# Design review: a nanobody against a CopG family transcriptional regulator

The nanobody covered a largely helical face of its target, a CopG family transcriptional regulator from Cytophagales. That surface combined hydrophobic patches, acidic side chains and accessible backbone where a helix ran into a loop.

Target sequence: MNNSNEISNLDFPVGRVIRAALEDLSEEHWKFILGTMTMDEFISHRVDIYLEVLETAMHNGYDEAGAKEIALKECLAGISEADE

Starting nanobody: QVQLVESGGGSVQAGGSLRLSCAASGNTSSIRVMGWFRQGPGKEREGVASITTIRGRAYYTDSVKGRFTISQDNAKNTIYLQMNSLKPEDTAMYFCAGTTKYPLNPLYVDEYDYWGRGTQVTVSS

Predicted complex (target, then binder):
């Protein structure tokens, strides 16, 4: 995959949710989570997780609303407790 | 369960290339991310590269960006690591790993459940 997918991923609304969740953590904590990735690379990674989970859930019979809920929970796992 | 078997290790002079393979077998449809990790003499195991199995998104540690390429062949449940411009610092036992959950960070050792036995890569100056 080329870098254009990362730019596309940053345009998704869920990307802004992920960024906000990271920015709510202490600097030490989100730097540990990111490791050697940039913020944009990490957000793009979590958006890919969102999309993969969304596609899989719909394939498994969830409606769109249910699939989005599952995908959001998964892409925020370890960063935020927003859906609890 | 899942079994991982690495191959392709060996000795090469600095500047050379090697290609590692990792074949997965067992309940492989549950694997979401696979990756390569390495452990040099007296060092902790560290992430090198990883790839998501469904969308094929790749991640690299900084020291290998531009030199190593991870790829996959889903039909064979196999991932590869193409290692170019090898340096003596790349000398290590290389391990294939897999996980059934999406890791918080795809290069962190603690995120992976299944491990191969490793293949040795030795880069001489």

Numbering is sequential along each chain and follows no antibody scheme. All structures and binding effects were computed, and none was tested experimentally.

The binder's CDR3 lay across target residues Phe32 to Met37, the helix bearing His45 and Ile49, and a patch around Gly78. CDR2 met the target's acidic Asp48 and Glu52. Each round mutated the parent sequence, meaning the best design up to that point.

## Arg32→Tyr

The binder's Arg32, in CDR1, had no consistent contact with the target. The tyrosine variant was predicted to bind less strongly than the parent sequence and was dropped. It could not be placed reliably on the target, and the contacts did not explain why.

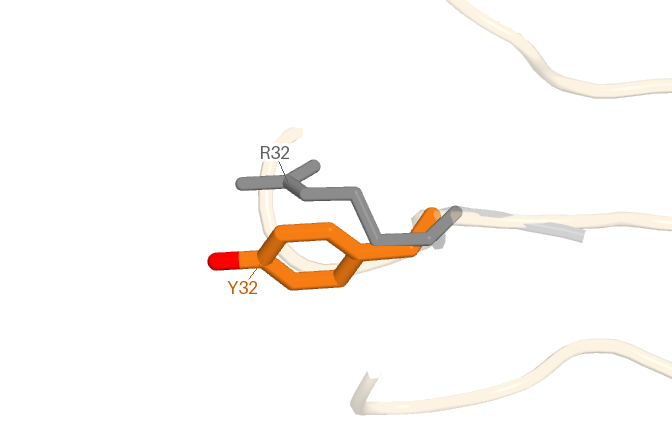
Arg32→Tyr, with the old side chain gray and the new one orange; target residues, blue in close-ups, are too distant to appear here. Here and below, any dashes link polar atoms that lie close in one sampled model; a bond that most other predictions lack is treated as absent in the text.

## Tyr108→Asp

Tyr108 in CDR3 rested against the target's Phe32 and hydrogen-bonded to its backbone. In the models, aspartate appeared to impair binding, so tyrosine stayed. No dependable pose emerged, perhaps because a short, charged group was a poor substitute for a ring beside a hydrophobic patch.

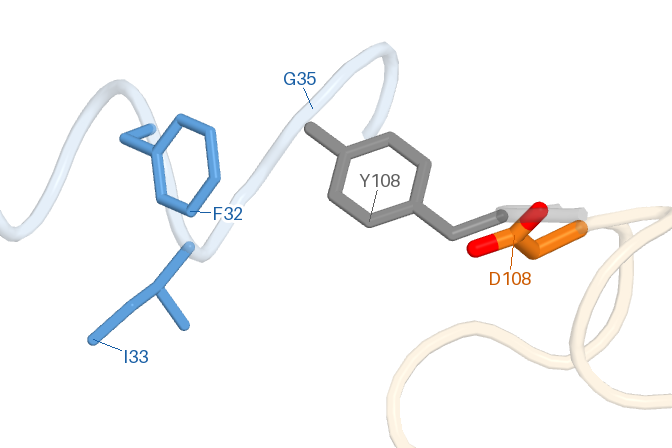
Tyr108→Asp beside target residues Phe32, Ile33 and Gly35.

## Tyr108→Gln

Glutamine replaced the same tyrosine next to the target's Phe32. Between variant and parent sequence, the predicted advantage went to the parent. The variant's placement was uncertain. Glutamine is neutral and can donate hydrogen bonds, which suggested that the missing ring mattered more than charge.

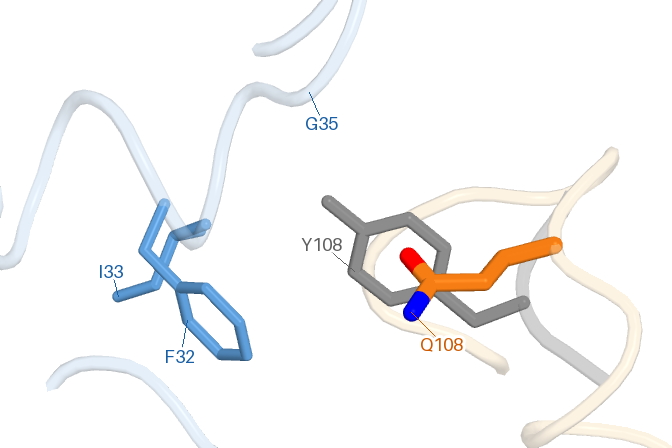
Tyr108→Gln with the target's Phe32, Ile33 and Gly35.

## Tyr102→Ser

Tyr102 in CDR3 touched the target's Ile49, Glu52, Val53 and Glu74, and hydrogen-bonded to Glu52. The serine variant was expected to bind less strongly than the parent sequence and was set aside. Modelling found no convincing complex. Serine kept a hydroxyl but was probably too small to bridge two target helices as the ring had.

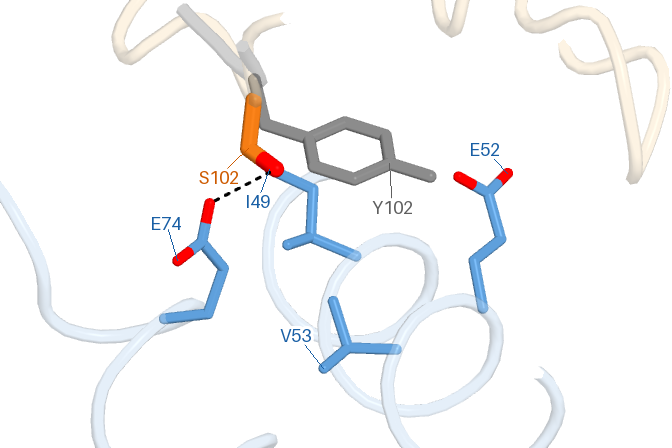
Tyr102→Ser among target residues Ile49, Glu52, Val53 and Glu74.

## Leu104→Asp

Leu104 in CDR3 nestled against the target's Ile33, Gly78 and Ile79. Aspartate appeared to weaken modelled binding, and leucine was retained. The variant had no well-defined position on the target. A likely cause was the cost of stripping water from a carboxylate in a mostly nonpolar site.

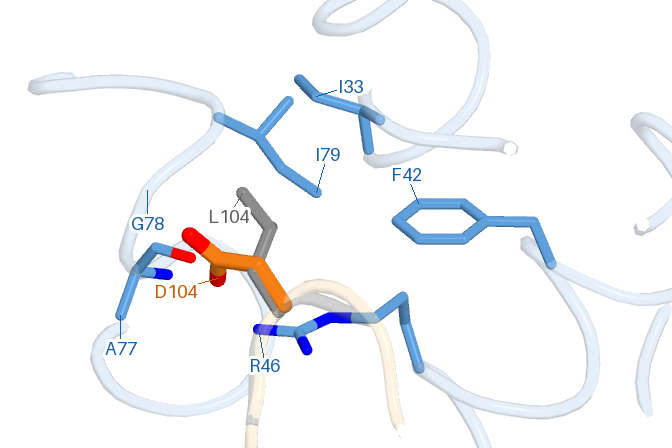
Leu104→Asp, laid onto the parent's pose, with target residues Ile33, Phe42, Arg46, Ala77, Gly78 and Ile79.

## Tyr108→Asn

This mutation put a small amide in place of the tyrosine that leaned on the target's Phe32. The computed comparison favored the parent sequence, which was kept. No trustworthy binding geometry was found. Like aspartate and glutamine, asparagine presumably offered too little nonpolar surface.

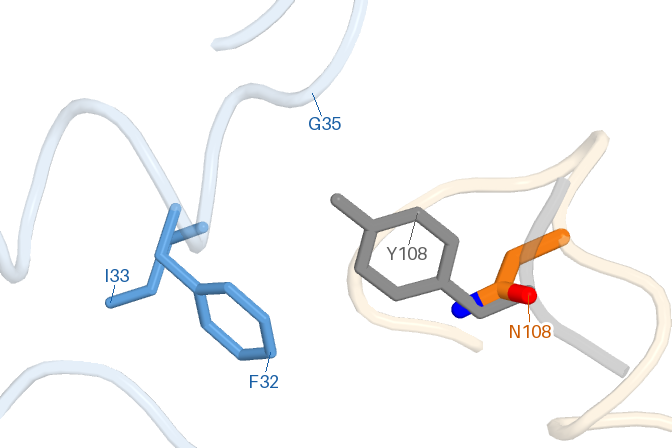
Tyr108→Asn near the target's Phe32, Ile33 and Gly35.

## Pro103→Gly

Pro103 in CDR3 made backbone hydrogen bonds with the target's His45 and Arg46. The glycine variant was predicted to bind about as strongly as the parent sequence, which stayed in place.

Gly103 kept only the bond to Arg46. Nearby, the binder's Leu104, Asn105 and Pro106 lost contacts with the target's Ile79, Ile33 and Met37, respectively. A position working through its backbone may tolerate a different side chain, though why those losses cost so little was unclear.

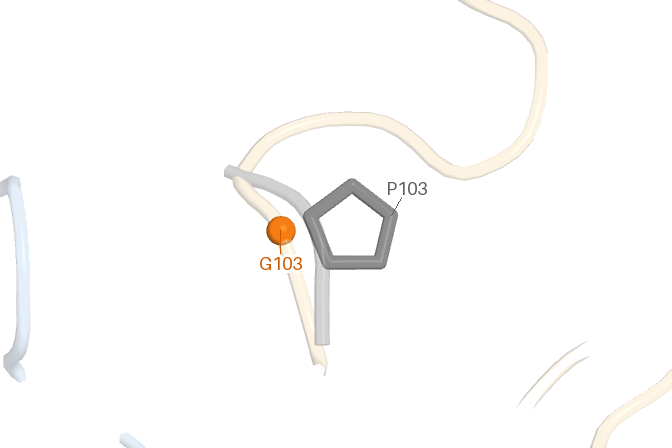
Pro103→Gly, with no target residue near enough to be drawn.

## Asn105→Asp

Asn105 in CDR3 hydrogen-bonded to the backbone of the target's Ile33 and Leu34. Aspartate appeared to reduce computed binding and was not adopted. The complex could not be modelled with confidence. Aspartate has nearly the same shape but lacks the amide NH₂, so it probably faced backbone carbonyls with no hydrogen to donate.

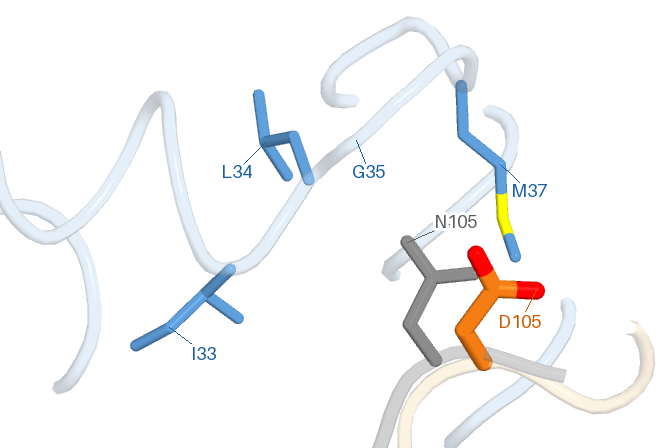
Asn105→Asp with target residues Ile33, Leu34, Gly35 and Met37.

## Tyr108→Phe

This mutation removed only the hydroxyl from Tyr108, which touched the target's Phe32 and bonded to its backbone. Against the parent sequence, the variant held a large predicted advantage and became the new parent.

Phe108 contacted the target's Phe32, Ile33 and Gly35. The backbone bond was gone, as were the bond from binder Tyr59 to target His45 and the contact of binder Leu104 with target Ile79. Taken with the polar substitutions, this suggested that the patch preferred a fully nonpolar ring, and that the hydroxyl had cost more in desolvation or fit than its bond returned.

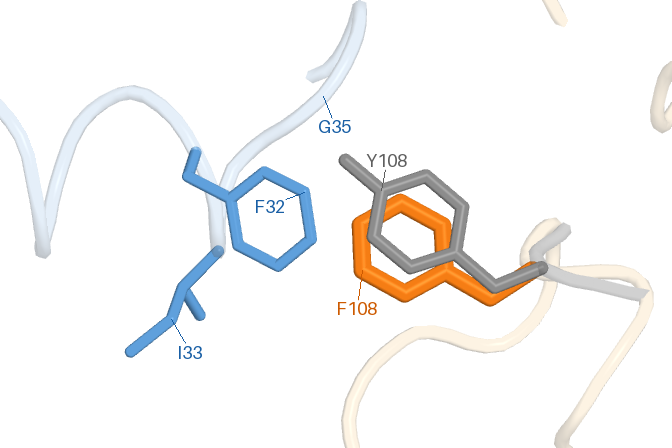
Tyr108→Phe alongside the target's Phe32, Ile33 and Gly35.

## Asn105→Pro

In the new parent sequence, Asn105 still bonded to the target's backbone at Ile33 and Leu34. The proline variant was predicted to bind far less strongly and was discarded. It produced no reliable pose. Proline cannot donate those hydrogen bonds, and placing it directly before Pro106 may also have distorted CDR3.

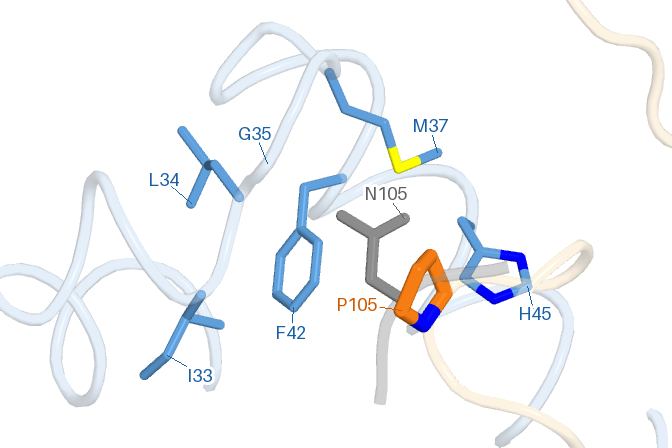
Asn105→Pro with target residues Ile33, Leu34, Gly35, Met37, Phe42 and His45.

## Pro106→Tyr

Pro106 in CDR3 sat against the target's Met37 and His45. Tyrosine appeared to impair modelled binding severely, so proline remained. The variant's docking was unresolved. The bulky ring may have been crowded, or the loop may have needed proline's rigidity; this round could not separate the two.

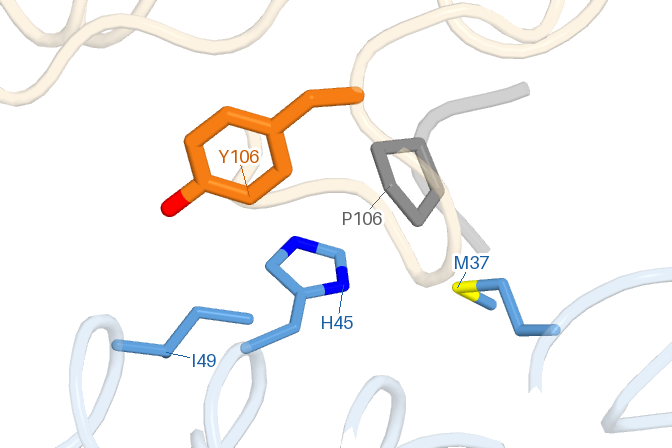
Pro106→Tyr beside the target's Met37, His45 and Ile49.

## Asn105→Ile

Isoleucine replaced the binder amide that bonded to the target's Ile33 and Leu34. The prediction favored the parent sequence by a wide margin, and asparagine stayed. No credible complex was obtained. Aspartate, proline and isoleucine all lack a side-chain donor, which pointed to hydrogen bonding as the requirement despite the hydrophobic neighbors.

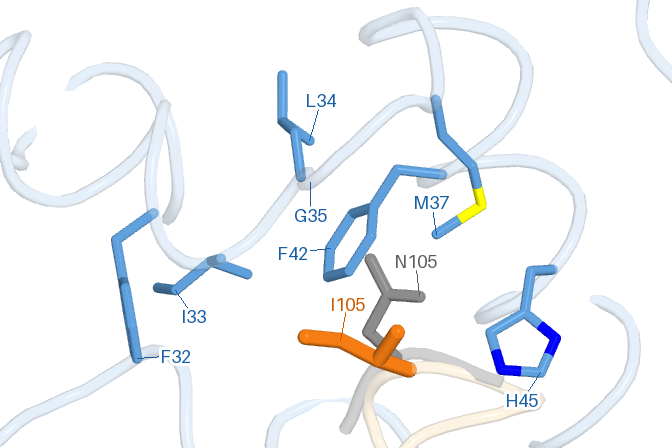
Asn105→Ile amid target residues including Ile33, Leu34, Met37 and Phe42.

## Phe108→Pro

The binder's Phe108 lay against the target's Phe32, Ile33 and Gly35. The proline variant was expected to bind less strongly than the parent sequence and was not kept.

Pro108 made no lasting target contact, and binder Tyr59 lost its contact with target Met37. Binder Thr52 gained a hydrogen bond and packing with target Glu52, and binder Leu104 reached target Phe42, apparently without compensating. Nonpolar character alone seemed insufficient without the aromatic ring's reach.

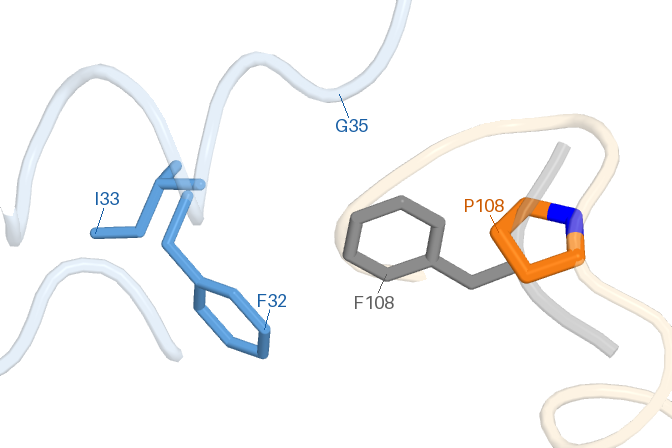
Phe108→Pro with target residues Phe32, Ile33 and Gly35.

## Arg57→Ser

Arg57 in CDR2 touched the target's Asn5 and formed a salt bridge with its Asp48. Serine appeared to leave predicted binding about the same, and the parent sequence was retained. Ser57 hydrogen-bonded to Asp48. That may have sufficed because the binder's Arg55 already offered the carboxylate a positive partner.

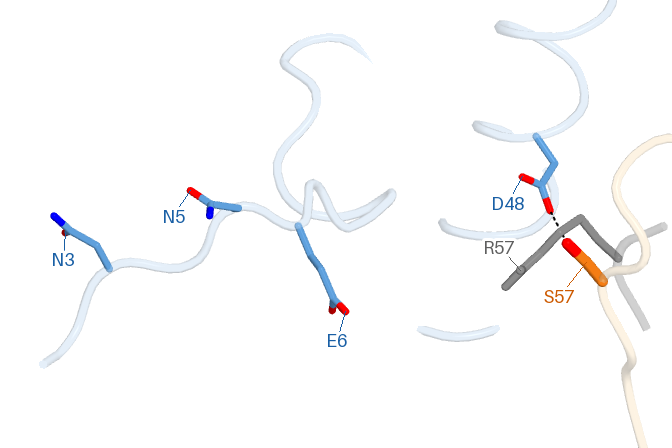
Arg57→Ser near the target's Asn3, Asn5, Glu6 and Asp48.

## Ile54→Ser

Ile54 in CDR2 pressed against the target's Glu52. Compared with the parent sequence, the serine variant had the predicted advantage and was carried forward. Ser54 only grazed Glu52, so added contact did not explain the gain. A small polar residue may have let the carboxylate stay better hydrated than a branched hydrocarbon had.

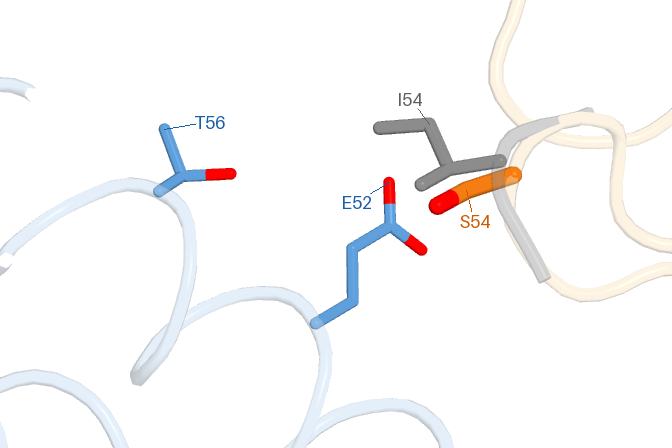
Ile54→Ser beside target residues Glu52 and Thr56.

## Leu107→Gly

Leu107 in CDR3 made only glancing contact with the target's Thr36 and Met37. The glycine variant was computed to bind less strongly than the parent sequence and was dropped.

Gly107 had no persistent target contact. The binder's Thr61 lost a hydrogen bond to target Thr36, while its Phe108 and Arg55 lost packing against target Gly35 and Asp48, respectively. Binder Thr52 and Arg55 gained bonds to target Glu52. These scattered shifts suggested that leucine helped position its neighbors.

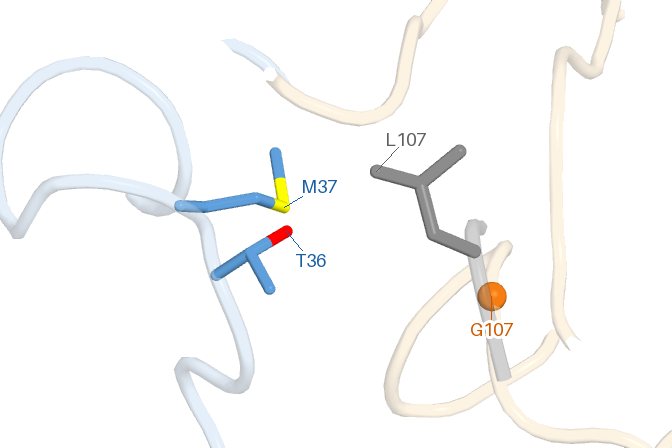
Leu107→Gly with the target's Thr36 and Met37.

## Leu107→Ser

Serine replaced the same leucine at the edge of the target's Thr36 and Met37. It appeared to weaken modelled binding, so leucine stayed. Ser107 found no stable partner, and binder Thr61 and Phe108 again lost their contacts with target Thr36 and Gly35. The repeat implicated the loss of leucine's bulk more than glycine's flexibility.

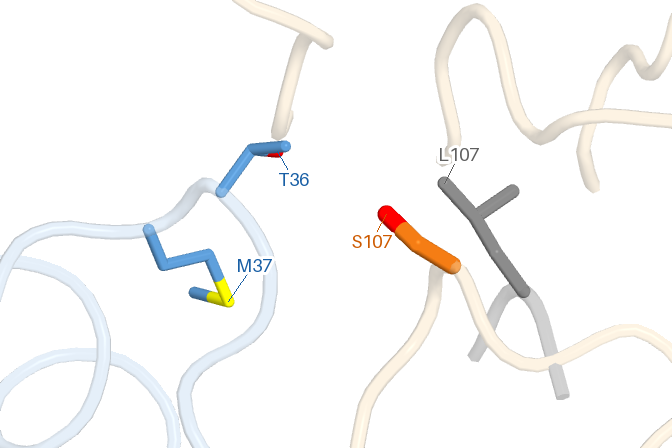
Leu107→Ser next to target residues Thr36 and Met37.

## Thr52→Ser

Thr52 in CDR2 had bonded to the target's Glu52 in the starting design but had no regular contact in the current parent sequence. The predicted comparison favored the serine variant, which became the parent.

Ser52 also lacked a consistent contact. The binder's Arg57 and Pro103 gained packing against target Ser44 and His45, respectively, while its Phe108 lost target Gly35. Removing a methyl group may have let the loops settle differently, but the evidence was indirect.

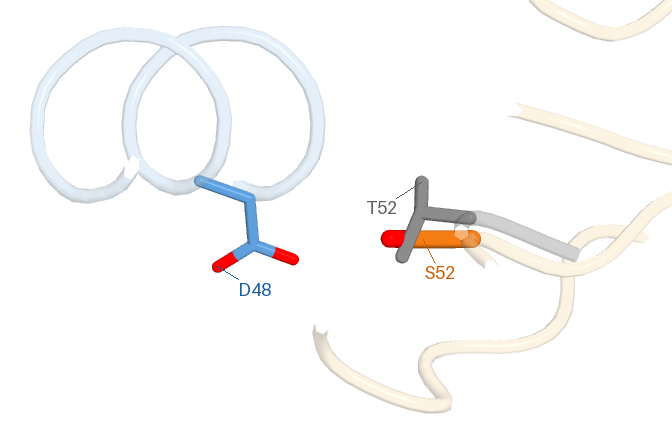
Thr52→Ser with the target's Asp48.

## The final design: Thr52→Ser, Ile54→Ser and Tyr108→Phe

The best design overall carried these three mutations. It was predicted to bind far better than the starting nanobody, and its interface was modelled with confidence.

Final sequence: QVQLVESGGGSVQAGGSLRLSCAASGNTSSIRVMGWFRQGPGKEREGVASISTSRGRAYYTDSVKGRFTISQDNAKNTIYLQMNSLKPEDTAMYFCAGTTKYPLNPLFVDEYDYWGRGTQVTVSS

In this model, binder Ser54 hydrogen-bonded to target Glu52, and binder Phe108 rested on target Ile33. The backbone of binder Pro103 and Leu104 bonded to target His45 and Arg46. From the framework, Thr61 and Asp62 met target Thr36, and Lys65 formed a salt bridge with target Glu41.

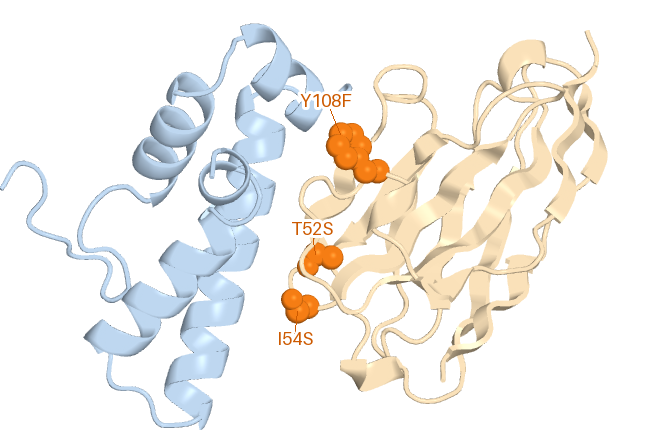
The final complex, with the target pale blue, the binder pale orange and the side chains from Thr52→Ser, Ile54→Ser and Tyr108→Phe as orange spheres.

## What this target wants from a binder

The predictions favored an interface carried by CDR3: a tyrosine at 102 across the target's Ile49 and Val53, a hydrophobic leucine at 104, an amide donor at 105 for the target's backbone, a compact proline at 106 and a nonpolar aromatic ring at 108. They also favored keeping binder Leu107 and Arg32, although neither made much direct contact.

In CDR2, the models preferred small, polar serines at 52 and 54. Serine at 57 was tolerated, as was glycine at 103 in CDR3. Binder Arg55, paired with target Asp48, was never varied, nor were Tyr59 and the framework contacts, so their importance remained untested.

The predictions argued against shrinking binder positions 102 or 107, putting an acid at 104, removing the donor at 105, adding a bulky ring at 106, or replacing the ring at 108 with a polar side chain or proline.